User: The target is an oxidoreductase-like domain-containing protein from Gammaproteobacteria: MSIKPDRITAMQQIIDAVKAEFPLYQQDTFTCGPDNSCVGCPKKLMDLVDTELQYWQHQLDRGIAPGFDDLNQFGKMCKNVRRALVRNNRITA

The starting design is a 79-residue minibinder: PPPAGATPESRAAVEEKVKYMDAGIADLEKNGPAVPPAKIDEYFEEADKIMKEHEPNMSKDEQNKLALFWLLITVVALQ

Backbone model:
Amino acid sequence: MSIKPDRITAMQQIIDAVKAEFPLYQQDTFTCGPDNSCVGCPKKLMDLVDTELQYWQHQLDRGIAPGFDDLNQFGKMCKNVRRALVRNNRITA
Amino acid sequence: PPPAGATPESRAAVEEKVKYMDAGIADLEKNGPAVPPAKIDEYFEEADKIMKEHEPNMSKDEQNKLALFWLLITVVALQ
């Protein structure tokens, strides 16, 4: 982290971190609580994140740099998804 | 170098935000997952304000610092 990234590098590292921290493709992400609520459902949240992840990976592969507004929106989405997963686990554990 | 049209006032404002970002970066690197959720929310909001209010007045190096700040906020938020 000692080298200041450009926006492409920053987004790529965020994508890599999301892949490392979120259970995007693990089978246990398909288990929702007894009511299978859309709010906080791990499967739907992982599908959302994966869709955005693939979009930005495609943009980066084409050399298209995200704006800072794109970084903000993606980062906040990932933060909100993680917090929703924590809340969901409290309900569905 | 600062972008064309920079004034002493706009430079002073940007430099204040650079100090804020430097402090935030140090906090995120030192404390990581121990950074409180409310502080993470603050960092996201302040980074957004810096972008919206100051980006046209920021040098490339300062913009890369904003990108680093954003990266660290997000990475820590995922932990």
């Amino acid at each position: 982290m000692s080298i200041k990234p450009d926006r492409i590098t920053a987004m790529q590292q965020i994508i890599d971190a999301v892949k490392a921290e979120f259970p995007l493709y693990q089978q246990d992400t398909f288990t929702c609580g007894p009511d299978n609520s859309c709010v906080g459902c791990p499967k739907k949240l992982m599908d959302l994140v994966d869709t955005e992840l693939q979009y930005w990976q495609h943009q980066l592969d084409r050399g298209i740099a995200p704006g800072f507004d794109d970084l903000n929106q993606f980062g906040k989405m990932c933060k909100n998804v993680r917090r929703a997963l924590v809340r969901n686990n409290r309900i569905t554990a | 170098p600062p972008p064309a049209g920079a004034t002493p006032e706009s430079r002073a404002a940007v430099e204040e935000k650079v100090k804020y970002m430097d402090a935030g970066i140090a906090d995120l690197e030192k404390n990581g997952p121990a950074v409180p959720p409310a502080k993470i929310d603050e960092y996201f909001e302040e980074a957004d304000k810096i972008m919206k209010e100051h980006e046209p007045n920021m040098s490339k190096d300062e913009q890369n610092k904003l990108a680093l700040f954003w990266l660290l906020i997000t990475v820590v938020a995922l932990q």

Where do they meet?

Model: The binder's second and third helices lie against a mostly helical site. There the target offers nonpolar residues, including I14, V18, F22, F68 and L71, alongside positively charged K76, K79, R82 and R83. All structures and binding outcomes here are computed, not measured. Each design is compared with the parent, meaning the best design so far.

User: Binder D41, in helix 2, forms salt bridges with target K79 and R83. What does D41P do to the strength of the complex?

Model: It is predicted to weaken it greatly, and no reliable bound arrangement emerges. Proline removes the charge and probably distorts the helix too. D41 stays.

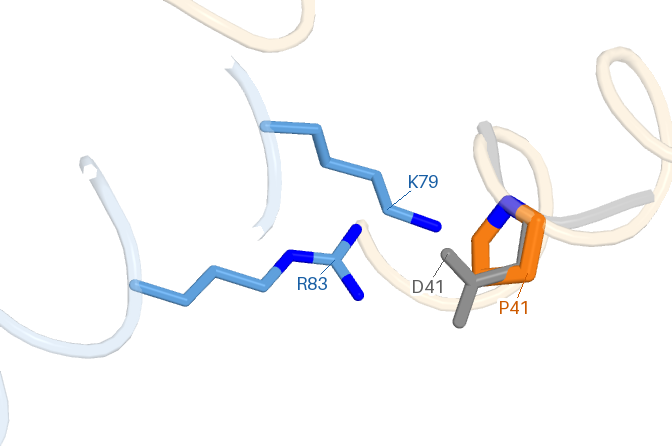
D41P is overlaid on the parent's pose, with the old side chain gray, the new one orange, and target K79 and R83 blue. Each close-up shows one of several predicted models, with close polar atoms joined by dashes; the text goes by what most predictions agree on, which may be fewer bonds.

User: Binder L78, in helix 3, touches target A17, V18, F22 and C78, and its backbone hydrogen-bonds to R82. How does L78I compare with the parent?

Model: It is predicted to outperform it and is carried forward. Isoleucine keeps those contacts and adds target E21, so its branching may suit this patch better. Binder W70 also gains contact with target F68 but loses a hydrogen bond to the target's L71 backbone.

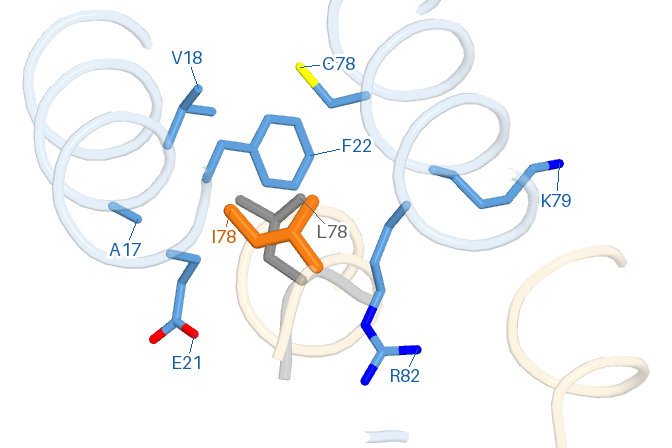
L78I is shown with target A17, V18, E21, F22, C78, K79 and R82.

User: Binder N31 sits in a loop, with no lasting target contact. What would you expect from N31G, if anything?

Model: Stronger predicted binding, so this design becomes the parent. Glycine makes no lasting contact either, and backbone hydrogen bonds to target R82 and R83 disappear. The contacts don't explain the gain.

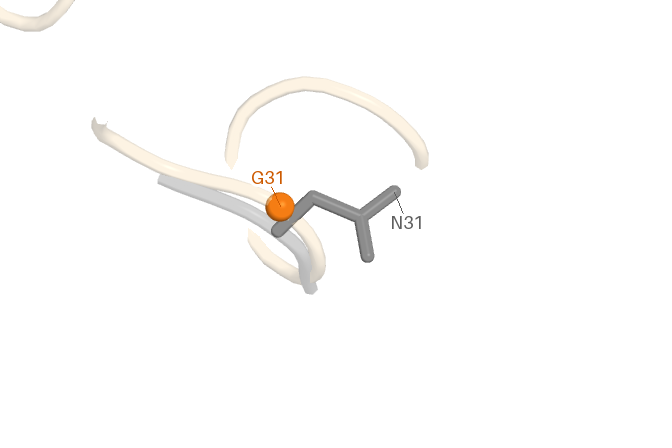
N31G is shown with no target residue near enough to draw.

User: In binder helix 2, F44 rests on target G75, K76 and K79, and M51 on target F68 and D69. Do F44L and M51L together improve complementarity?

Model: No, predicted binding worsens sharply, and the parent stays. Of those target contacts, L44 keeps only K79 and L51 only F68. Losing the ring's broad coverage may matter, but neither replacement is tested alone.

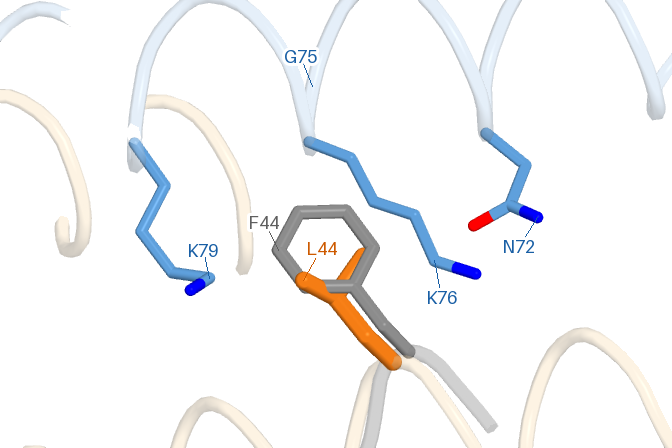
F44L is shown with target N72, G75, K76 and K79.

User: Binder K65, in helix 3, lies against the like-charged target K4. Would K65D disrupt binding?

Model: Yes, modelled binding is weaker, so K65 stays. Aspartate hardly reaches target K4, and binder W70 loses a hydrogen bond to target N72. Lysine's long chain may provide packing that outweighs the repulsion.

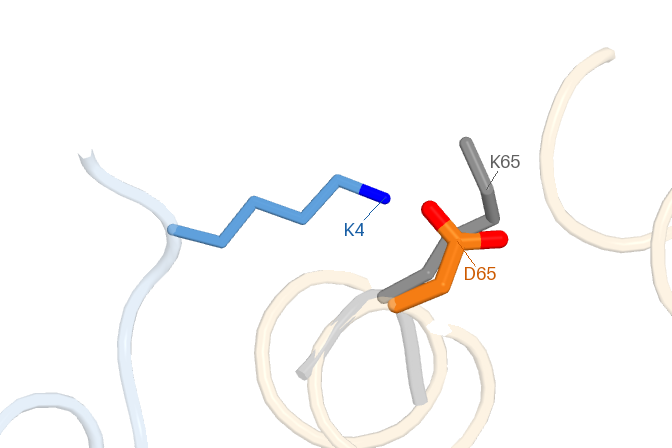
K65D is shown with target K4.

User: Binder M51 touches target F68 and D69. Binder W70, in helix 3, touches target F68, L71 and N72, hydrogen-bonding to the last. What do M51G and W70F do to the complex?

Model: They are predicted to strengthen it, and both are kept. G51 only grazes target F68, while F70 retains all three neighbours without the hydrogen bond. Binder D48 gains packing and a hydrogen bond with target N72, and binder E55 a salt bridge with target R7. Smaller side chains may let the helices settle better, though neither replacement can take the credit alone.

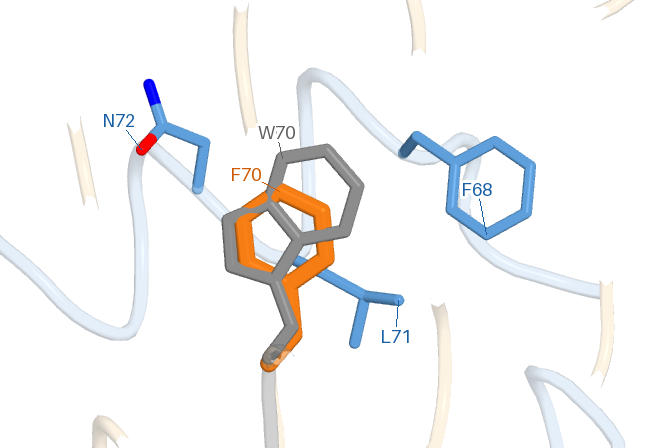
W70F is shown with target F68, L71 and N72.

User: Binder E29, in helix 1, hydrogen-bonds to the backbone of target M1, and binder V75, in helix 3, brushes target A17. How do E29M and V75L fare against the parent?

Model: They are predicted to match it and aren't kept. M29 loses that bond, and L75 only skims target Q13 and A17, suggesting both positions are peripheral.

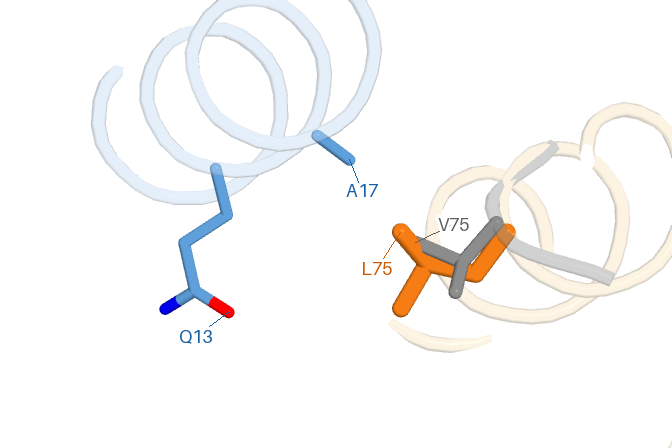
V75L is shown with target Q13 and A17.

User: The binder's terminal Q79 makes a backbone hydrogen bond to target R82. What would you expect Q79E to do?

Model: Probably nothing to predicted binding, so Q79 stays. The backbone bond persists, and the added charge forms no salt bridge.

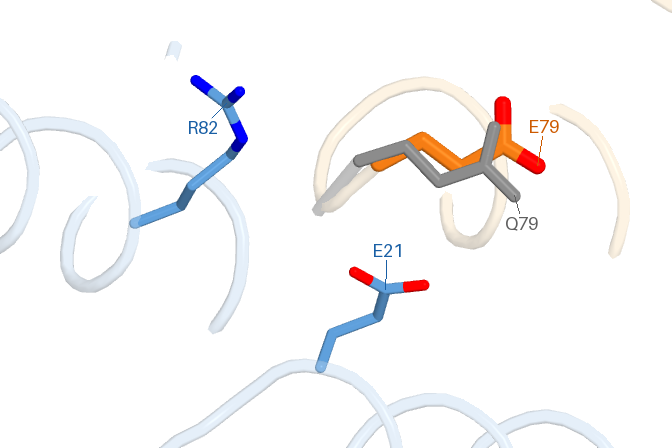
Q79E is shown with target E21 and R82.

User: In binder helix 2, P37 makes a backbone hydrogen bond to target R83, while E46 has no lasting contact. Do P37D and E46Q improve the fit?

Model: No, computed binding is about the same, and neither is kept. D37 forms salt bridges with target K79 and R83, perhaps adding little because binder D41 already pairs with both.

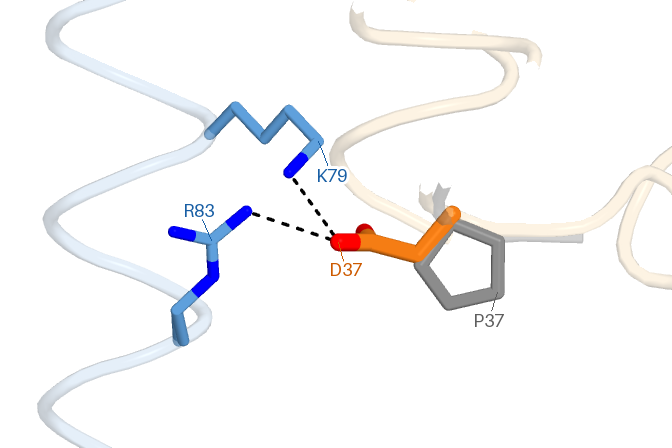
P37D is shown with target K79 and R83.

User: In binder helix 3, A77 touches target K79, and I78 sits against the patch around target V18 and F22. Would A77R with I78A disrupt binding?

Model: Yes, severely in the prediction, which gives no dependable placement. Alanine probably leaves the patch uncovered, and arginine may repel target K79, but their effects can't be separated. The parent stays.

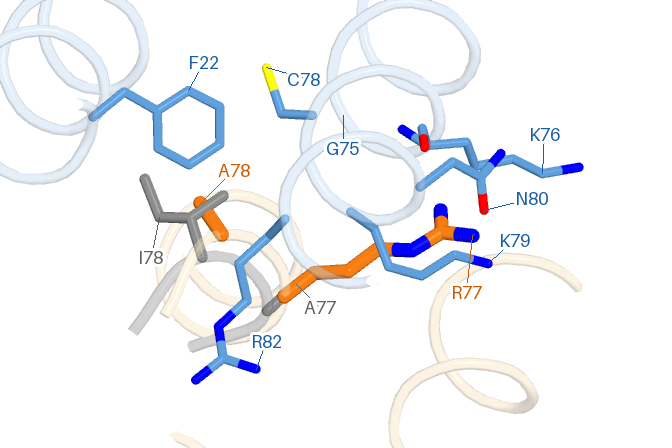
A77R and I78A are overlaid on the parent's pose, with target F22, G75, K76, C78, K79, N80 and R82.

User: Binder T74, in helix 3, meets target I14 and G75. What does T74S do to binding strength?

Model: Nothing notable is predicted, so T74 stays. Serine keeps only the contact with target I14, suggesting threonine's methyl group is dispensable.

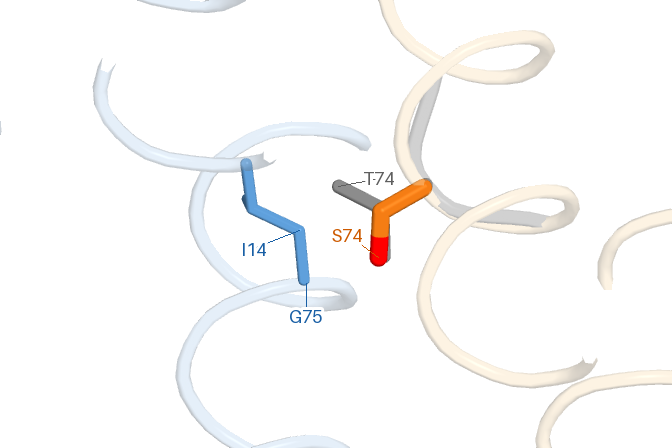
T74S is shown with target I14 and G75.

User: Binder Q63, in helix 3, leans on target F68. How does Q63M compare with the parent?

Model: It is expected to match it and isn't kept. Methionine touches the same ring, apparently serving as well, although the binder's D48 hydrogen bond and E55 salt bridge are lost.

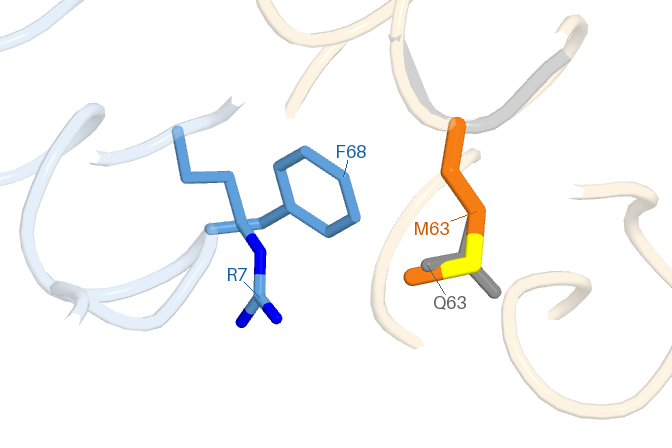
Q63M is shown with target R7 and F68.

User: Binder D48, in helix 2, touches and hydrogen-bonds to target N72. What would you expect from D48Y?

Model: Little change in predicted affinity, so D48 stays. Tyrosine lies against target N72 without the hydrogen bond, which suggests that bond is optional.

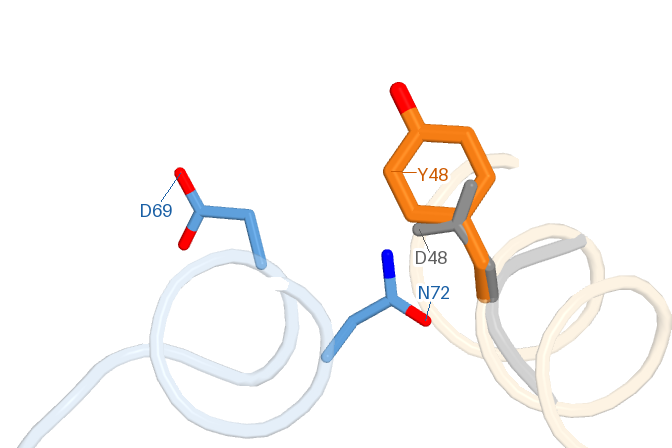
D48Y is shown with target D69 and N72.

User: Binder F44 covers target G75, K76 and K79, and binder F70 covers target F68, L71 and N72. Do F44E and F70N improve complementarity?

Model: No, predicted binding is far worse, with no trustworthy bound structure. Swapping both rings for polar groups probably strips away much of the packing, though each one's share is unknown. Neither is kept.

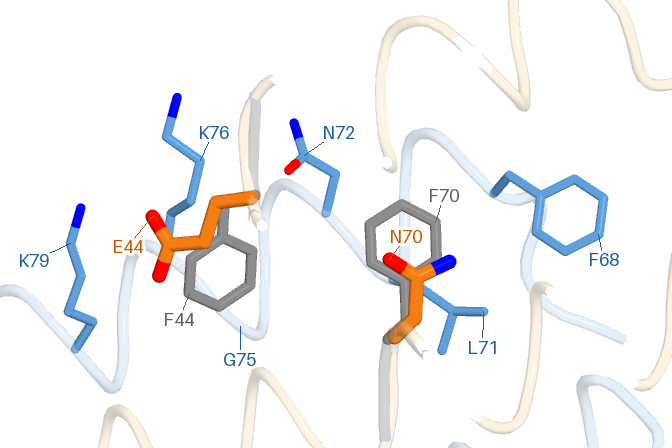
F44E and F70N are overlaid on the parent's pose, with target F68, L71, N72, G75, K76 and K79.

User: In binder helix 3, L66 touches target F68, and I78 touches target A17, V18, E21, F22 and C78. Would L66F with I78L disrupt binding?

Model: Yes, modelled binding falls steeply, and the parent stays. F66 still meets target F68, while L78 loses target C78 and regains a backbone bond to R82. Elsewhere, binder F70 gains contacts and binder D48 leaves target N72. Undoing L78I plausibly contributes, but the bulkier F66 may too.

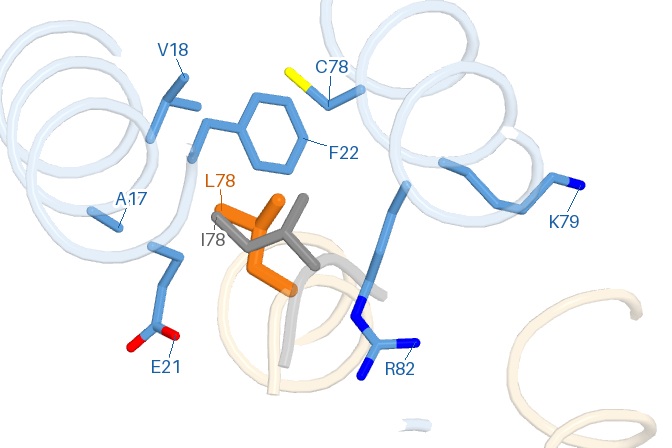
I78L is shown with target A17, V18, E21, F22, C78, K79 and R82.

User: At that same binder L66, beside target F68, what does L66M do to the complex?

Model: Its predicted strength hardly changes, so L66 stays. Methionine keeps the contact, probably because it is similarly sized and nonpolar, though binder D48 loses its hydrogen bond.

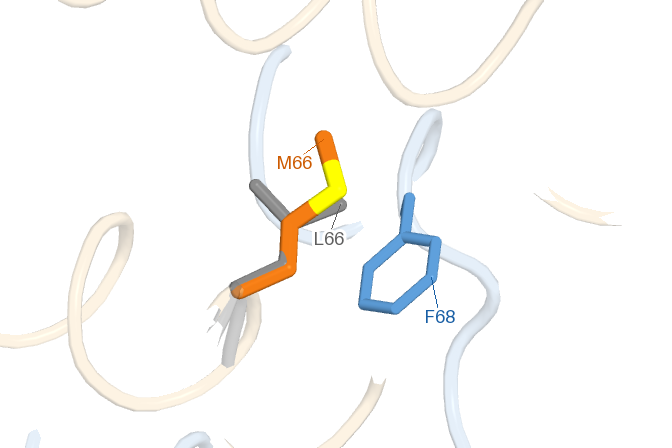
L66M is shown with target F68.

User: Binder F70 sits against target F68, L71 and N72. How does F70Y measure up to the parent?

Model: It is predicted to match it, so F70 stays. Tyrosine keeps those contacts and hydrogen-bonds to target N72 while binder D48 stops doing so, possibly an even trade.

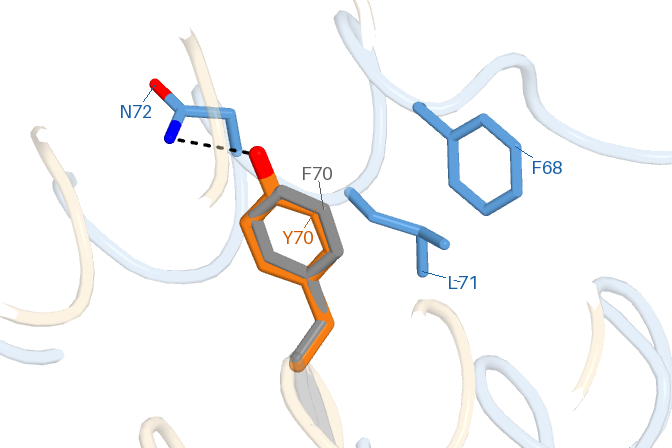
F70Y is shown with target F68, L71 and N72.

User: Binder T74 touches target I14 and G75. What would you expect T74F to do?

Model: Weaken predicted binding greatly, leaving no credible docked arrangement. Since serine is tolerated, the likely problem is too little room for a ring. T74 stays.

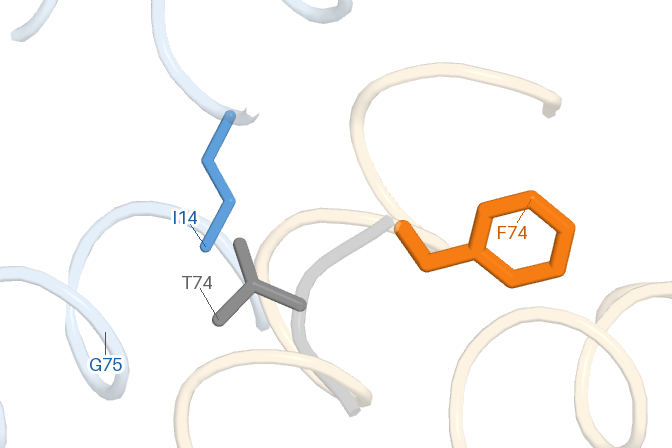
T74F is overlaid on the parent's pose, with target I14 and G75.

User: Which design is best overall?

Model: The one carrying N31G, M51G, W70F and L78I, which has a confidently modelled interface and is predicted to bind far better than the start: PPPAGATPESRAAVEEKVKYMDAGIADLEKGGPAVPPAKIDEYFEEADKIGKEHEPNMSKDEQNKLALFFLLITVVAIQ

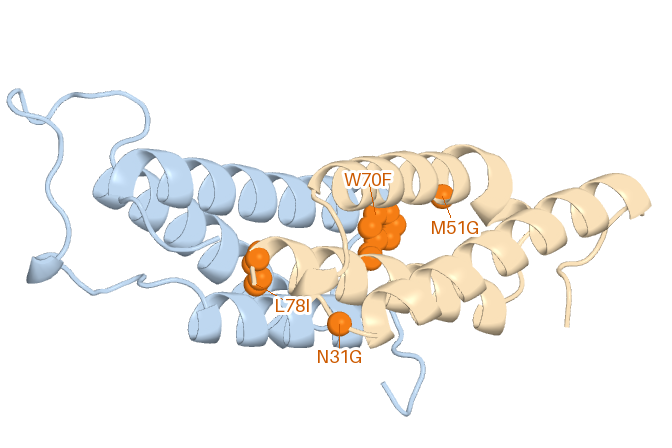
The final complex shows the target in pale blue and the binder in pale orange, with side chains that differ from the start as orange spheres.

User: What does this target want from a binder?

Model: The predictions favor nonpolar packing from binder helices 2 and 3, supported by an acid at 41 facing target K79 and R83. At binder position 78 they prefer isoleucine to leucine against target V18, F22 and C78. Position 70 takes phenylalanine or tyrosine against target F68, L71 and N72, and position 74 something small, such as threonine or serine. Phenylalanine at 44 also appears useful, though that evidence comes only from paired replacements.

They also favor lysine over aspartate at 65, leucine or methionine at 66, glycine at 31, and glycine at 51 when paired with F70. They argue against proline at 41, bulk at 74, making both 44 and 70 polar, and shrinking 78 while placing arginine at 77.